The binder covered a surface of β-strands and neighboring loops, together with one edge of a helix, on a DUF5679 domain-containing protein from Pseudomonadota. Hydrophobic side chains lay along the strands, with charged groups beside them and on the helix. The binder was an antibody Fv. All structures and effects on binding described here were a prediction model's best guesses, and none was measured.

The target sequence was: MVMESLPTFTKPASQRWESIPADIRQRLLSNVWCGQCRHETTITNFSGTIKGGDLLLVGKCAECRSDVARVIEGS

The starting binder was: VH: QVQLVQSGAEVKKPGSSVKVSCKASGGSDSVYFISWVRQAPGQGLEYLGWILLIMGLAKYNEKFKGRVTITADKSTSTAYMELSSLRSEDTAVYYCAREEEGYDTDEEYDYWGQGTMVTVSS VL: DVVMTQSPLSLPVTLGQPASISCRSSQSLLASDGYYYLYWFQQRPGQSPRRLIYKLSNRDSGVPDRFSGSGSGTDFTLKISRVEAEDVGVYYCMQEIKLLATFGQGTKLEIK

Here is the predicted structure of the unmutated complex.
Amino acid sequence: MVMESLPTFTKPASQRWESIPADIRQRLLSNVWCGQCRHETTITNFSGTIKGGDLLLVGKCAECRSDVARVIEGS
Amino acid sequence: QVQLVQSGAEVKKPGSSVKVSCKASGGSDSVYFISWVRQAPGQGLEYLGWILLIMGLAKYNEKFKGRVTITADKSTSTAYMELSSLRSEDTAVYYCAREEEGYDTDEEYDYWGQGTMVTVSS
Amino acid sequence: DVVMTQSPLSLPVTLGQPASISCRSSQSLLASDGYYYLYWFQQRPGQSPRRLIYKLSNRDSGVPDRFSGSGSGTDFTLKISRVEAEDVGVYYCMQEIKLLATFGQGTKLEIK
Repeated sequence: MVMESLPTFTKPASQRWESIPADIRQRLLSNVWCGQCRHETTITNFSGTIKGGDLLLVGKCAECRSDVARVIEGS
Repeated sequence: QVQLVQSGAEVKKPGSSVKVSCKASGGSDSVYFISWVRQAPGQGLEYLGWILLIMGLAKYNEKFKGRVTITADKSTSTAYMELSSLRSEDTAVYYCAREEEGYDTDEEYDYWGQGTMVTVSS
Repeated sequence: DVVMTQSPLSLPVTLGQPASISCRSSQSLLASDGYYYLYWFQQRPGQSPRRLIYKLSNRDSGVPDRFSGSGSGTDFTLKISRVEAEDVGVYYCMQEIKLLATFGQGTKLEIK
């Protein structure tokens, strides 16, 4: 059995992410643009950090495993 | 402990380009950004842009759109800033910087390179 | 673009006396997480900048407690309770509420 790493969030990013309702979080994870696939995809194995007052998720496309990112505006 | 080491000073002619490197060392592998800031002699700090190293995603200050290019080589943990069509007013010290958030603490950390003097003269 | 305006631009201070530097932003620096994305930097003569304060009022590690940041809305203040000789330099406020940061003009602190 292969164990995948848990998502890694900085403390400020974790706080921001957990303040978002669960149904909205699910939608935010499933409509991430993948430049390689050229359509929306689900982000997996993602990390969270704050950049420019915004929550940034960085992870992998569920389909092609290329790097994808999502900005969630905080202002 | 993160350290940022920049390439050496450069003297350039107007109309040419310069490429400054910033090598990060000592940190654990994580999602992080390298920012570029410049300072003309006797002047204040001016933000140029940043790059997310792992993806090569960069954002630029609109003032420098079309002249600044920020790139990265994640295999060597090195960011690059290239400024083209140099003018005398581009004479400045160019800094790279990294901020780092804590994972299990509220502490945040700030790291700066030593600066790279770029002189543009005929 | 978020414009950051500092005052004063030149600040002569007697050793041991307090100093206060103001910074005003052209828009709110408050994010939905309740933090102000306002930062203060010190640049001593001939050195790289060093961050003193992050997110309004949090001191970076190794920054003496005589430095404090405060403010709300668009008005922010850096205070030094008792100025020491090592505090000579230029102080900058910076916003990072947007993906691209901007700096204030700088305040040169000198011992008179």

Heavy-chain and light-chain residues carry the prefixes H: and L:, and unprefixed residues belong to the target. Numbering is sequential along each chain. At the start, H:Phe33, H:Trp50 and L:Glu96 surrounded Lys51, CDR-H2 reached the strand bearing Asp67, CDR-H3 ran along Thr8 to Pro12, and L:Asp33 formed a salt bridge with Arg16. Each mutant was built on and compared with the baseline, the best design up to that point.

The first mutant carried L:p.Tyr35Ala in CDR-L1. Provided this was the only change, the binder's grip on the target was predicted to hold. The tyrosine had only grazed Gln15, and alanine made no lasting contact, so the ring apparently contributed little in this pose. The baseline was kept.

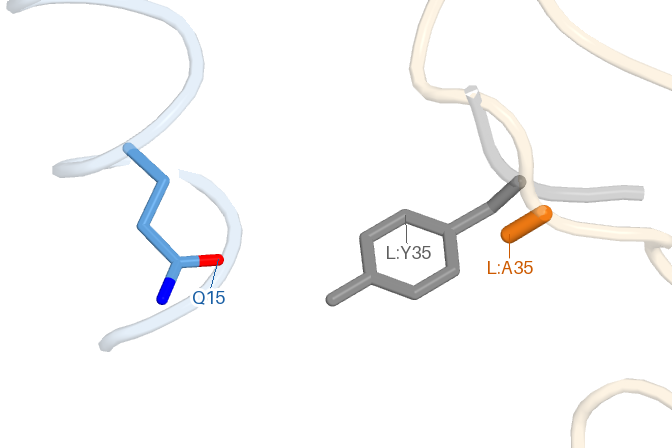
L:p.Tyr35Ala is shown near Gln15, with the old side chain gray, the new one orange and the target residue blue. The close-ups each come from a single predicted structure, whose polar contacts are dashed; only those that persist from model to model count as bonds in the text.

Given L:p.Ser32Asp, L:p.Glu96Asp and L:p.Lys98Phe, the model expected essentially unaltered binding. L:Asp32 gave up the serine's hydrogen bonds to the Gly74 backbone, while L:Phe98, like the lysine, stayed peripheral. The shorter L:Asp96 lost contact with Gly52 and Gly53 but preserved the salt bridge to Lys51. New packing elsewhere, on Pro12 and Asp67, may have offset the losses. The starting design remained the baseline.

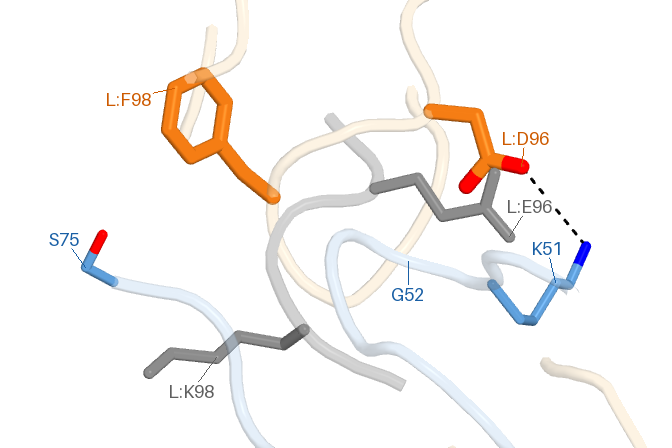
L:p.Glu96Asp and L:p.Lys98Phe are shown with Lys51, Gly52 and Ser75.

Predicted affinity for the CDR-L1 mutant L:p.Tyr37Asp stayed about the same. Tyrosine had hydrogen-bonded to Arg16 and rested against Ile50 and Gly53, whereas aspartate merely brushed Arg16 despite its complementary charge. L:Asp33 and L:Tyr35 settled onto Pro12, perhaps in compensation. The baseline did not change.

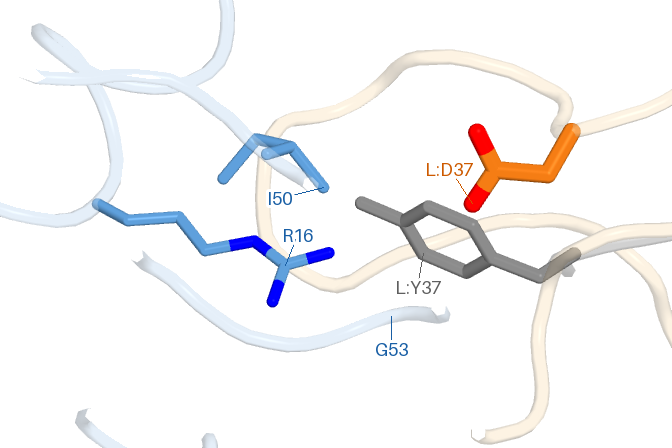
L:p.Tyr37Asp is shown with Arg16, Ile50 and Gly53.

Applied to this binder, L:p.Ile97Lys in CDR-L3 was predicted to be roughly neutral. Packing against Ser75 gave way to a main-chain hydrogen bond with Gly53, which made no use of the new charge. H:Glu99 gained a salt bridge to Lys51, while H:Glu101 lost hydrogen bonds to Thr10 and Ile50. The mutation was set aside.

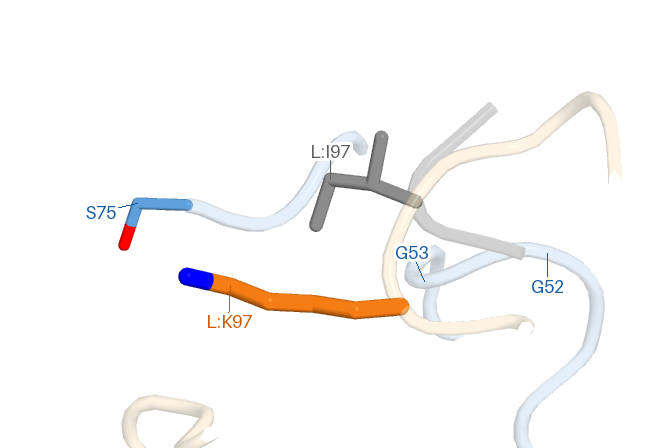
L:p.Ile97Lys is shown with Gly52, Gly53 and Ser75.

Against the target, H:p.Met55Tyr with H:p.Glu101Leu made for a worse predicted binder. In CDR-H2, the flexible methionine had lain across Val58, Asp67, Val68 and Ala69, but the stiffer tyrosine reached only Val58 and Asp67. In CDR-H3, leucine touched Thr49 but could not replace the glutamate's hydrogen bonds, and neighboring H:Gly102 lost its backbone bond to Lys11. Either mutation could have been responsible, and both were dropped.

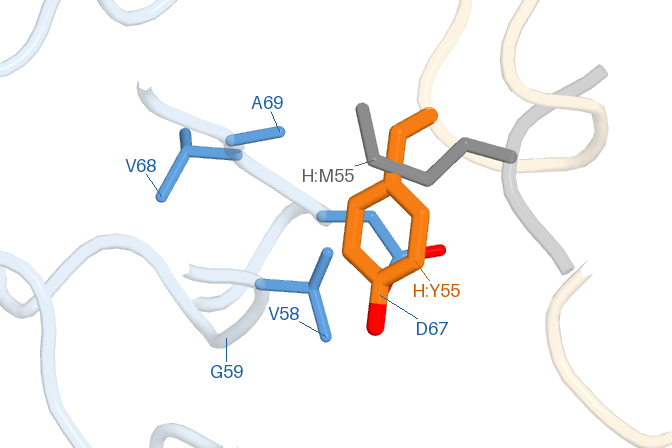
H:p.Met55Tyr is shown with Val58, Asp67, Val68 and Ala69.

For L:p.Ala31Leu in CDR-L1, the model indicated a stronger interface. Local contacts did not explain this, since leucine, like alanine, only skimmed Arg16 and Gly53. Farther away, H:Ile54 met Asp67, H:Glu99 paired with Lys51 and H:Tyr103 hydrogen-bonded to Ser47, while H:Glu101 lost contacts. The larger side chain may have shifted how the whole Fv sat, although several of these changes had also appeared in neutral mutants. This mutant became the baseline.

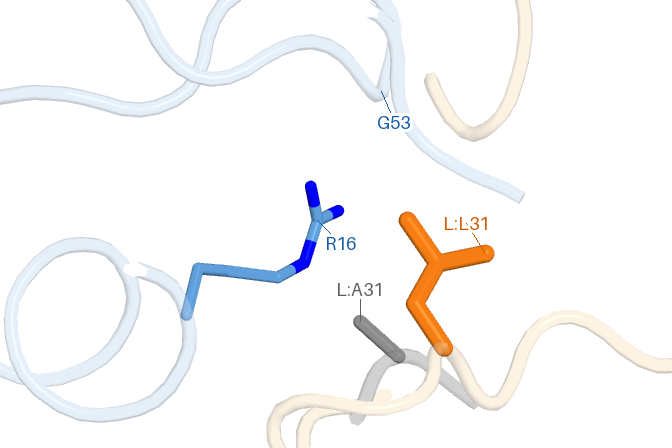
L:p.Ala31Leu is shown with Arg16 and Gly53, the old binder superimposed on the new pose.

Provided H:p.Met55Thr and L:p.Ile97Ser were both present, the binder's hold was predicted to tighten. The compact threonine stayed against Asp67 and Val68 but released Ala69, and nearby H:Leu52 came onto Val58. Serine remained at the fringe of Gly52 and Gly53, as isoleucine had been, while L:Leu31 closed onto Gly53. Smaller side chains may have let their neighbors approach the target, though the separate contributions were unknown. Both mutations entered the baseline.

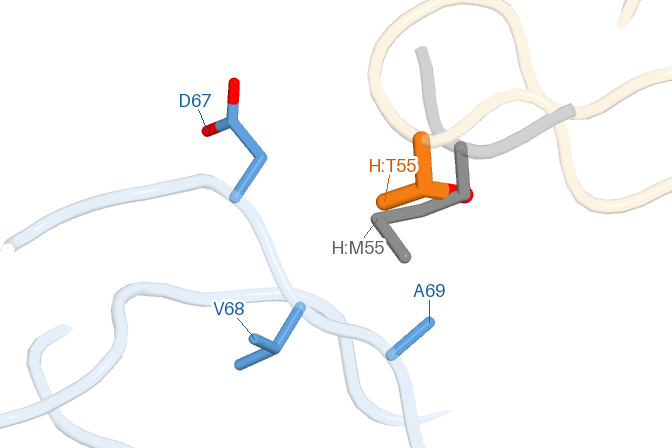
H:p.Met55Thr is shown with Asp67, Val68 and Ala69.

Given H:p.Phe33Glu and L:p.Ser32Trp, the model expected greatly diminished binding. The complex could not be placed reliably, so no new contacts could be read. In CDR-H1, phenylalanine had covered Thr49, Lys51 and Leu56, whereas the CDR-L1 serine had only grazed Arg16. Exchanging a packed ring for a carboxylate was plausibly costly, but the bulky tryptophan might also have interfered. The mutant was discarded.

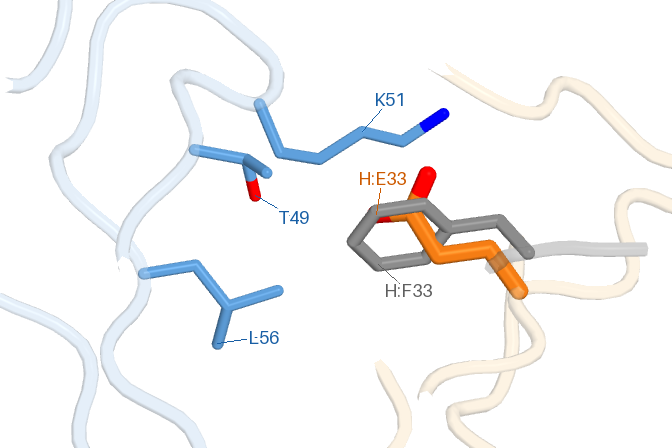
H:p.Phe33Glu is shown with Thr49, Lys51 and Leu56.

Predicted affinity for the mutant combining H:p.Thr55Tyr with the reversion L:p.Ser97Ile went down. Tyrosine added Ala69 to the threonine's contacts and isoleucine stayed marginal, but L:Leu31 lost its packing against Gly53. The result fitted a preference for small residues at one or both mutated sites, and the baseline stood.

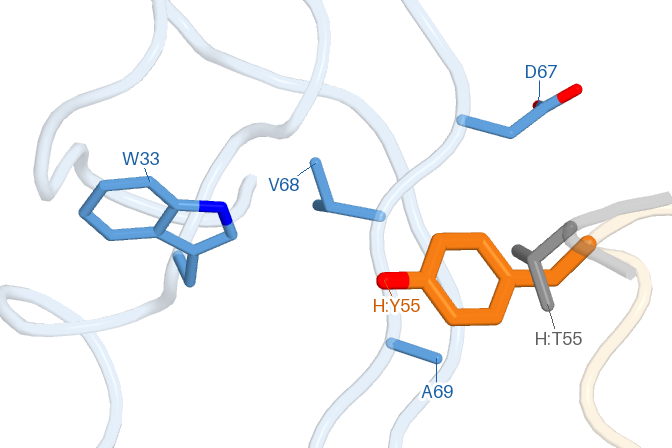
H:p.Thr55Tyr is shown with the target's Trp33, Asp67, Val68 and Ala69.

Applied together, H:p.Leu52Phe, H:p.Asp106Thr and L:p.Ser32Thr were predicted to be severely detrimental. Phenylalanine reached Leu56 as well as Val58, but H:Val31 came off Val58 and H:Tyr103 off Thr10. Both threonines, like the residues they replaced, made only glancing contact. Crowding by the ring or removal of a negative charge near Lys11 could have contributed, but no cause was isolated. None was carried forward.

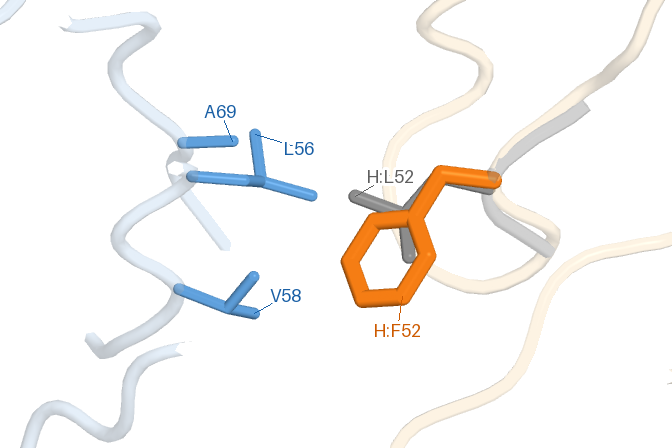
H:p.Leu52Phe is shown with Leu56, Val58 and Ala69.

Against the target, H:p.Trp50Tyr with L:p.Tyr37Asn made for a far worse binder in the model. The smaller ring of H:Tyr50 still leaned on Lys51, but L:Asn37 scarcely reached Ile50, and L:Asp33 lost its packing against Arg16. Because aspartate had been tolerated in place of L:Tyr37 earlier, losing that ring was not a sufficient explanation by itself. The tryptophan's broad face, or the altered baseline, may have mattered. Both mutations were rejected.

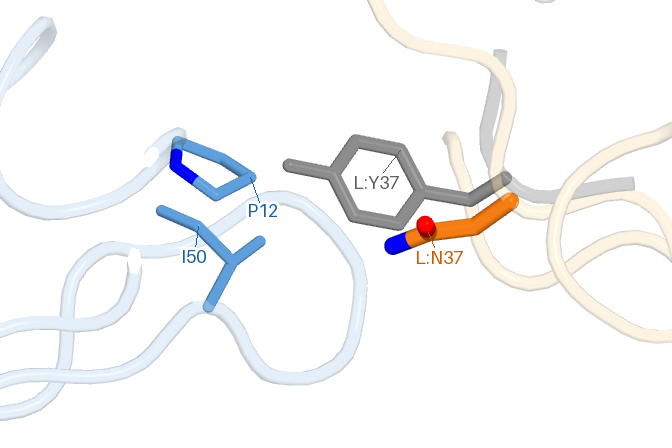
L:p.Tyr37Asn is shown with Pro12 and Ile50.

According to the model, H:p.Thr55Leu with L:p.Tyr35Asp sharply weakened the interface. Leucine added contact with Ala69, but H:Leu52 left Val58, again suggesting a cost of bulk in this part of CDR-H2. L:Tyr35 had by now come to rest on Pro12, and aspartate found no stable partner. The earlier neutral alanine substitution had been made before that packing formed, so the ring might have become useful since. The baseline was retained.

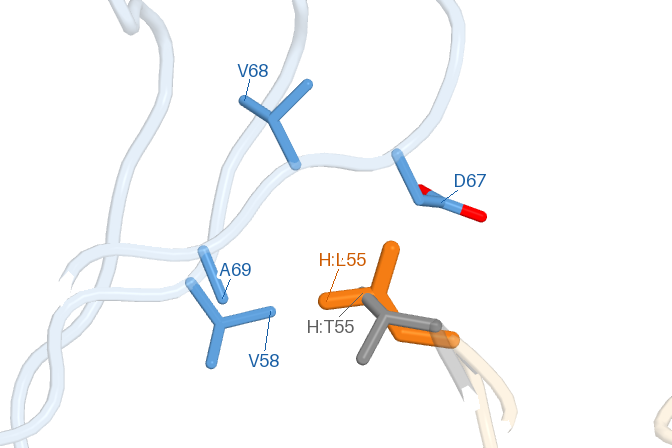
H:p.Thr55Leu is shown with Val58, Asp67, Val68 and Ala69.

Provided L:p.Glu96Asp was introduced alone, the binder's grip was expected to hold about steady. Shortening the side chain by a methylene removed its packing against Lys51 and Gly52 but spared the salt bridge, suggesting that charge mattered more than length. The baseline kept its glutamate.

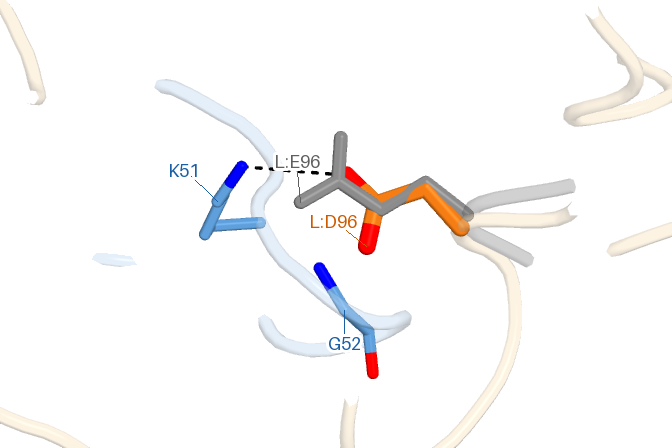
L:p.Glu96Asp is shown with Lys51 and Gly52.

Given H:p.Phe33His, H:p.Leu57Phe and H:p.Tyr103Phe, the model expected much weaker binding. The smaller, more polar histidine stayed on Lys51 and Leu56 but lost Thr49, and H:Phe57 gave up the leucine's light contact with Leu56 and Val71. H:Phe103 spread onto Pro7, Ser47 and Thr49, yet its wider footprint did not rescue the mutant. Replacement of H:Phe33 had again accompanied a large loss, which implicated that ring without isolating it. The baseline was unchanged.

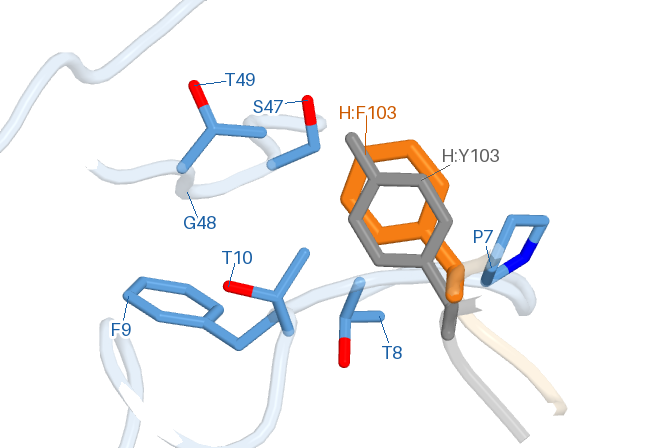
H:p.Tyr103Phe is shown with Pro7, Thr8, Phe9, Thr10, Ser47 and Thr49.

Predicted affinity for the mutant carrying H:p.Glu101Val, L:p.Glu96Asp and L:p.Leu99Phe went up. In the baseline, H:Glu101 no longer made its original hydrogen bonds and simply lay against Thr10, as valine also did. L:Asp96 kept the Lys51 salt bridge, and L:Phe99 kept the leucine's main-chain bond to Gly52. The gains lay elsewhere: H:Lys59 paired with Asp54, H:Tyr103 regained its hydrogen bond to Ser47, and H:Asp104 bonded backbone to backbone with Phe9. Since L:p.Glu96Asp alone had been neutral, the benefit probably required one or both of its companions. All three were adopted.

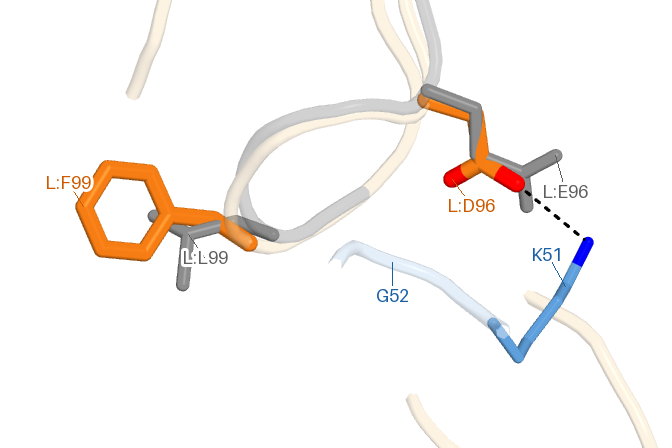
L:p.Glu96Asp and L:p.Leu99Phe are shown with Lys51 and Gly52.

This last mutant was the best design overall, with a confidently modelled interface and predicted binding far better than at the start. It carried H:p.Met55Thr, H:p.Glu101Val, L:p.Ala31Leu, L:p.Glu96Asp, L:p.Ile97Ser and L:p.Leu99Phe.

Its sequence was: VH: QVQLVQSGAEVKKPGSSVKVSCKASGGSDSVYFISWVRQAPGQGLEYLGWILLITGLAKYNEKFKGRVTITADKSTSTAYMELSSLRSEDTAVYYCAREEVGYDTDEEYDYWGQGTMVTVSS VL: DVVMTQSPLSLPVTLGQPASISCRSSQSLLLSDGYYYLYWFQQRPGQSPRRLIYKLSNRDSGVPDRFSGSGSGTDFTLKISRVEAEDVGVYYCMQDSKFLATFGQGTKLEIK

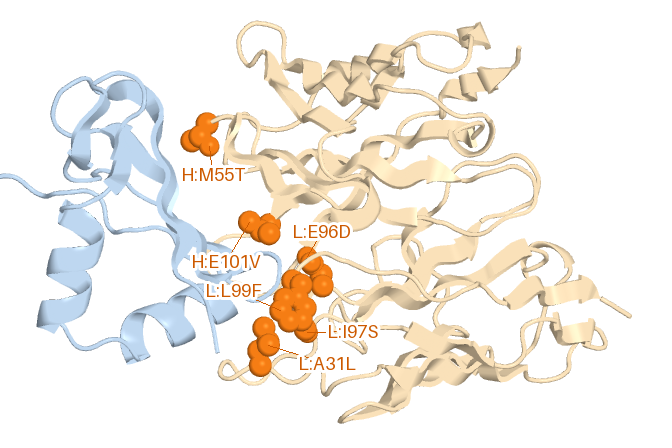
The final complex is shown with the target pale blue, the binder pale orange and the side chains that differ from the start as orange spheres.

The predictions favored a binder that enclosed Lys51, with the aromatic rings of H:Phe33 and H:Trp50 against it and the carboxylates of H:Glu99 and L:Asp96 meeting its charge. Compact side chains suited the strands, with H:Val31 and H:Leu52 on Val58 and H:Thr55 along Asp67 to Ala69. CDR-H3 followed Thr8 to Pro12 through backbone hydrogen bonds, the small nonpolar H:Val101 and the ring of H:Tyr103, which also bonded to Ser47. In the light chain, the favored arrangement placed the hydrophobic L:Leu31 and the small L:Ser97 at Gly53, L:Phe99 beside Gly52, and tyrosines on Pro12 and Ile50. Further salt bridges joined L:Asp33 to Arg16, H:Lys59 to Asp54 and H:Lys74 to Asp67.

The predictions argued against polar replacements for H:Phe33, a smaller ring in place of H:Trp50, and added bulk at H:Leu52 or H:Thr55. Once the pose had shifted, they also disfavored short polar residues in place of L:Tyr35 or L:Tyr37. Each of these cautions came from mutants with several mutations, so the blame at any single position remained an inference.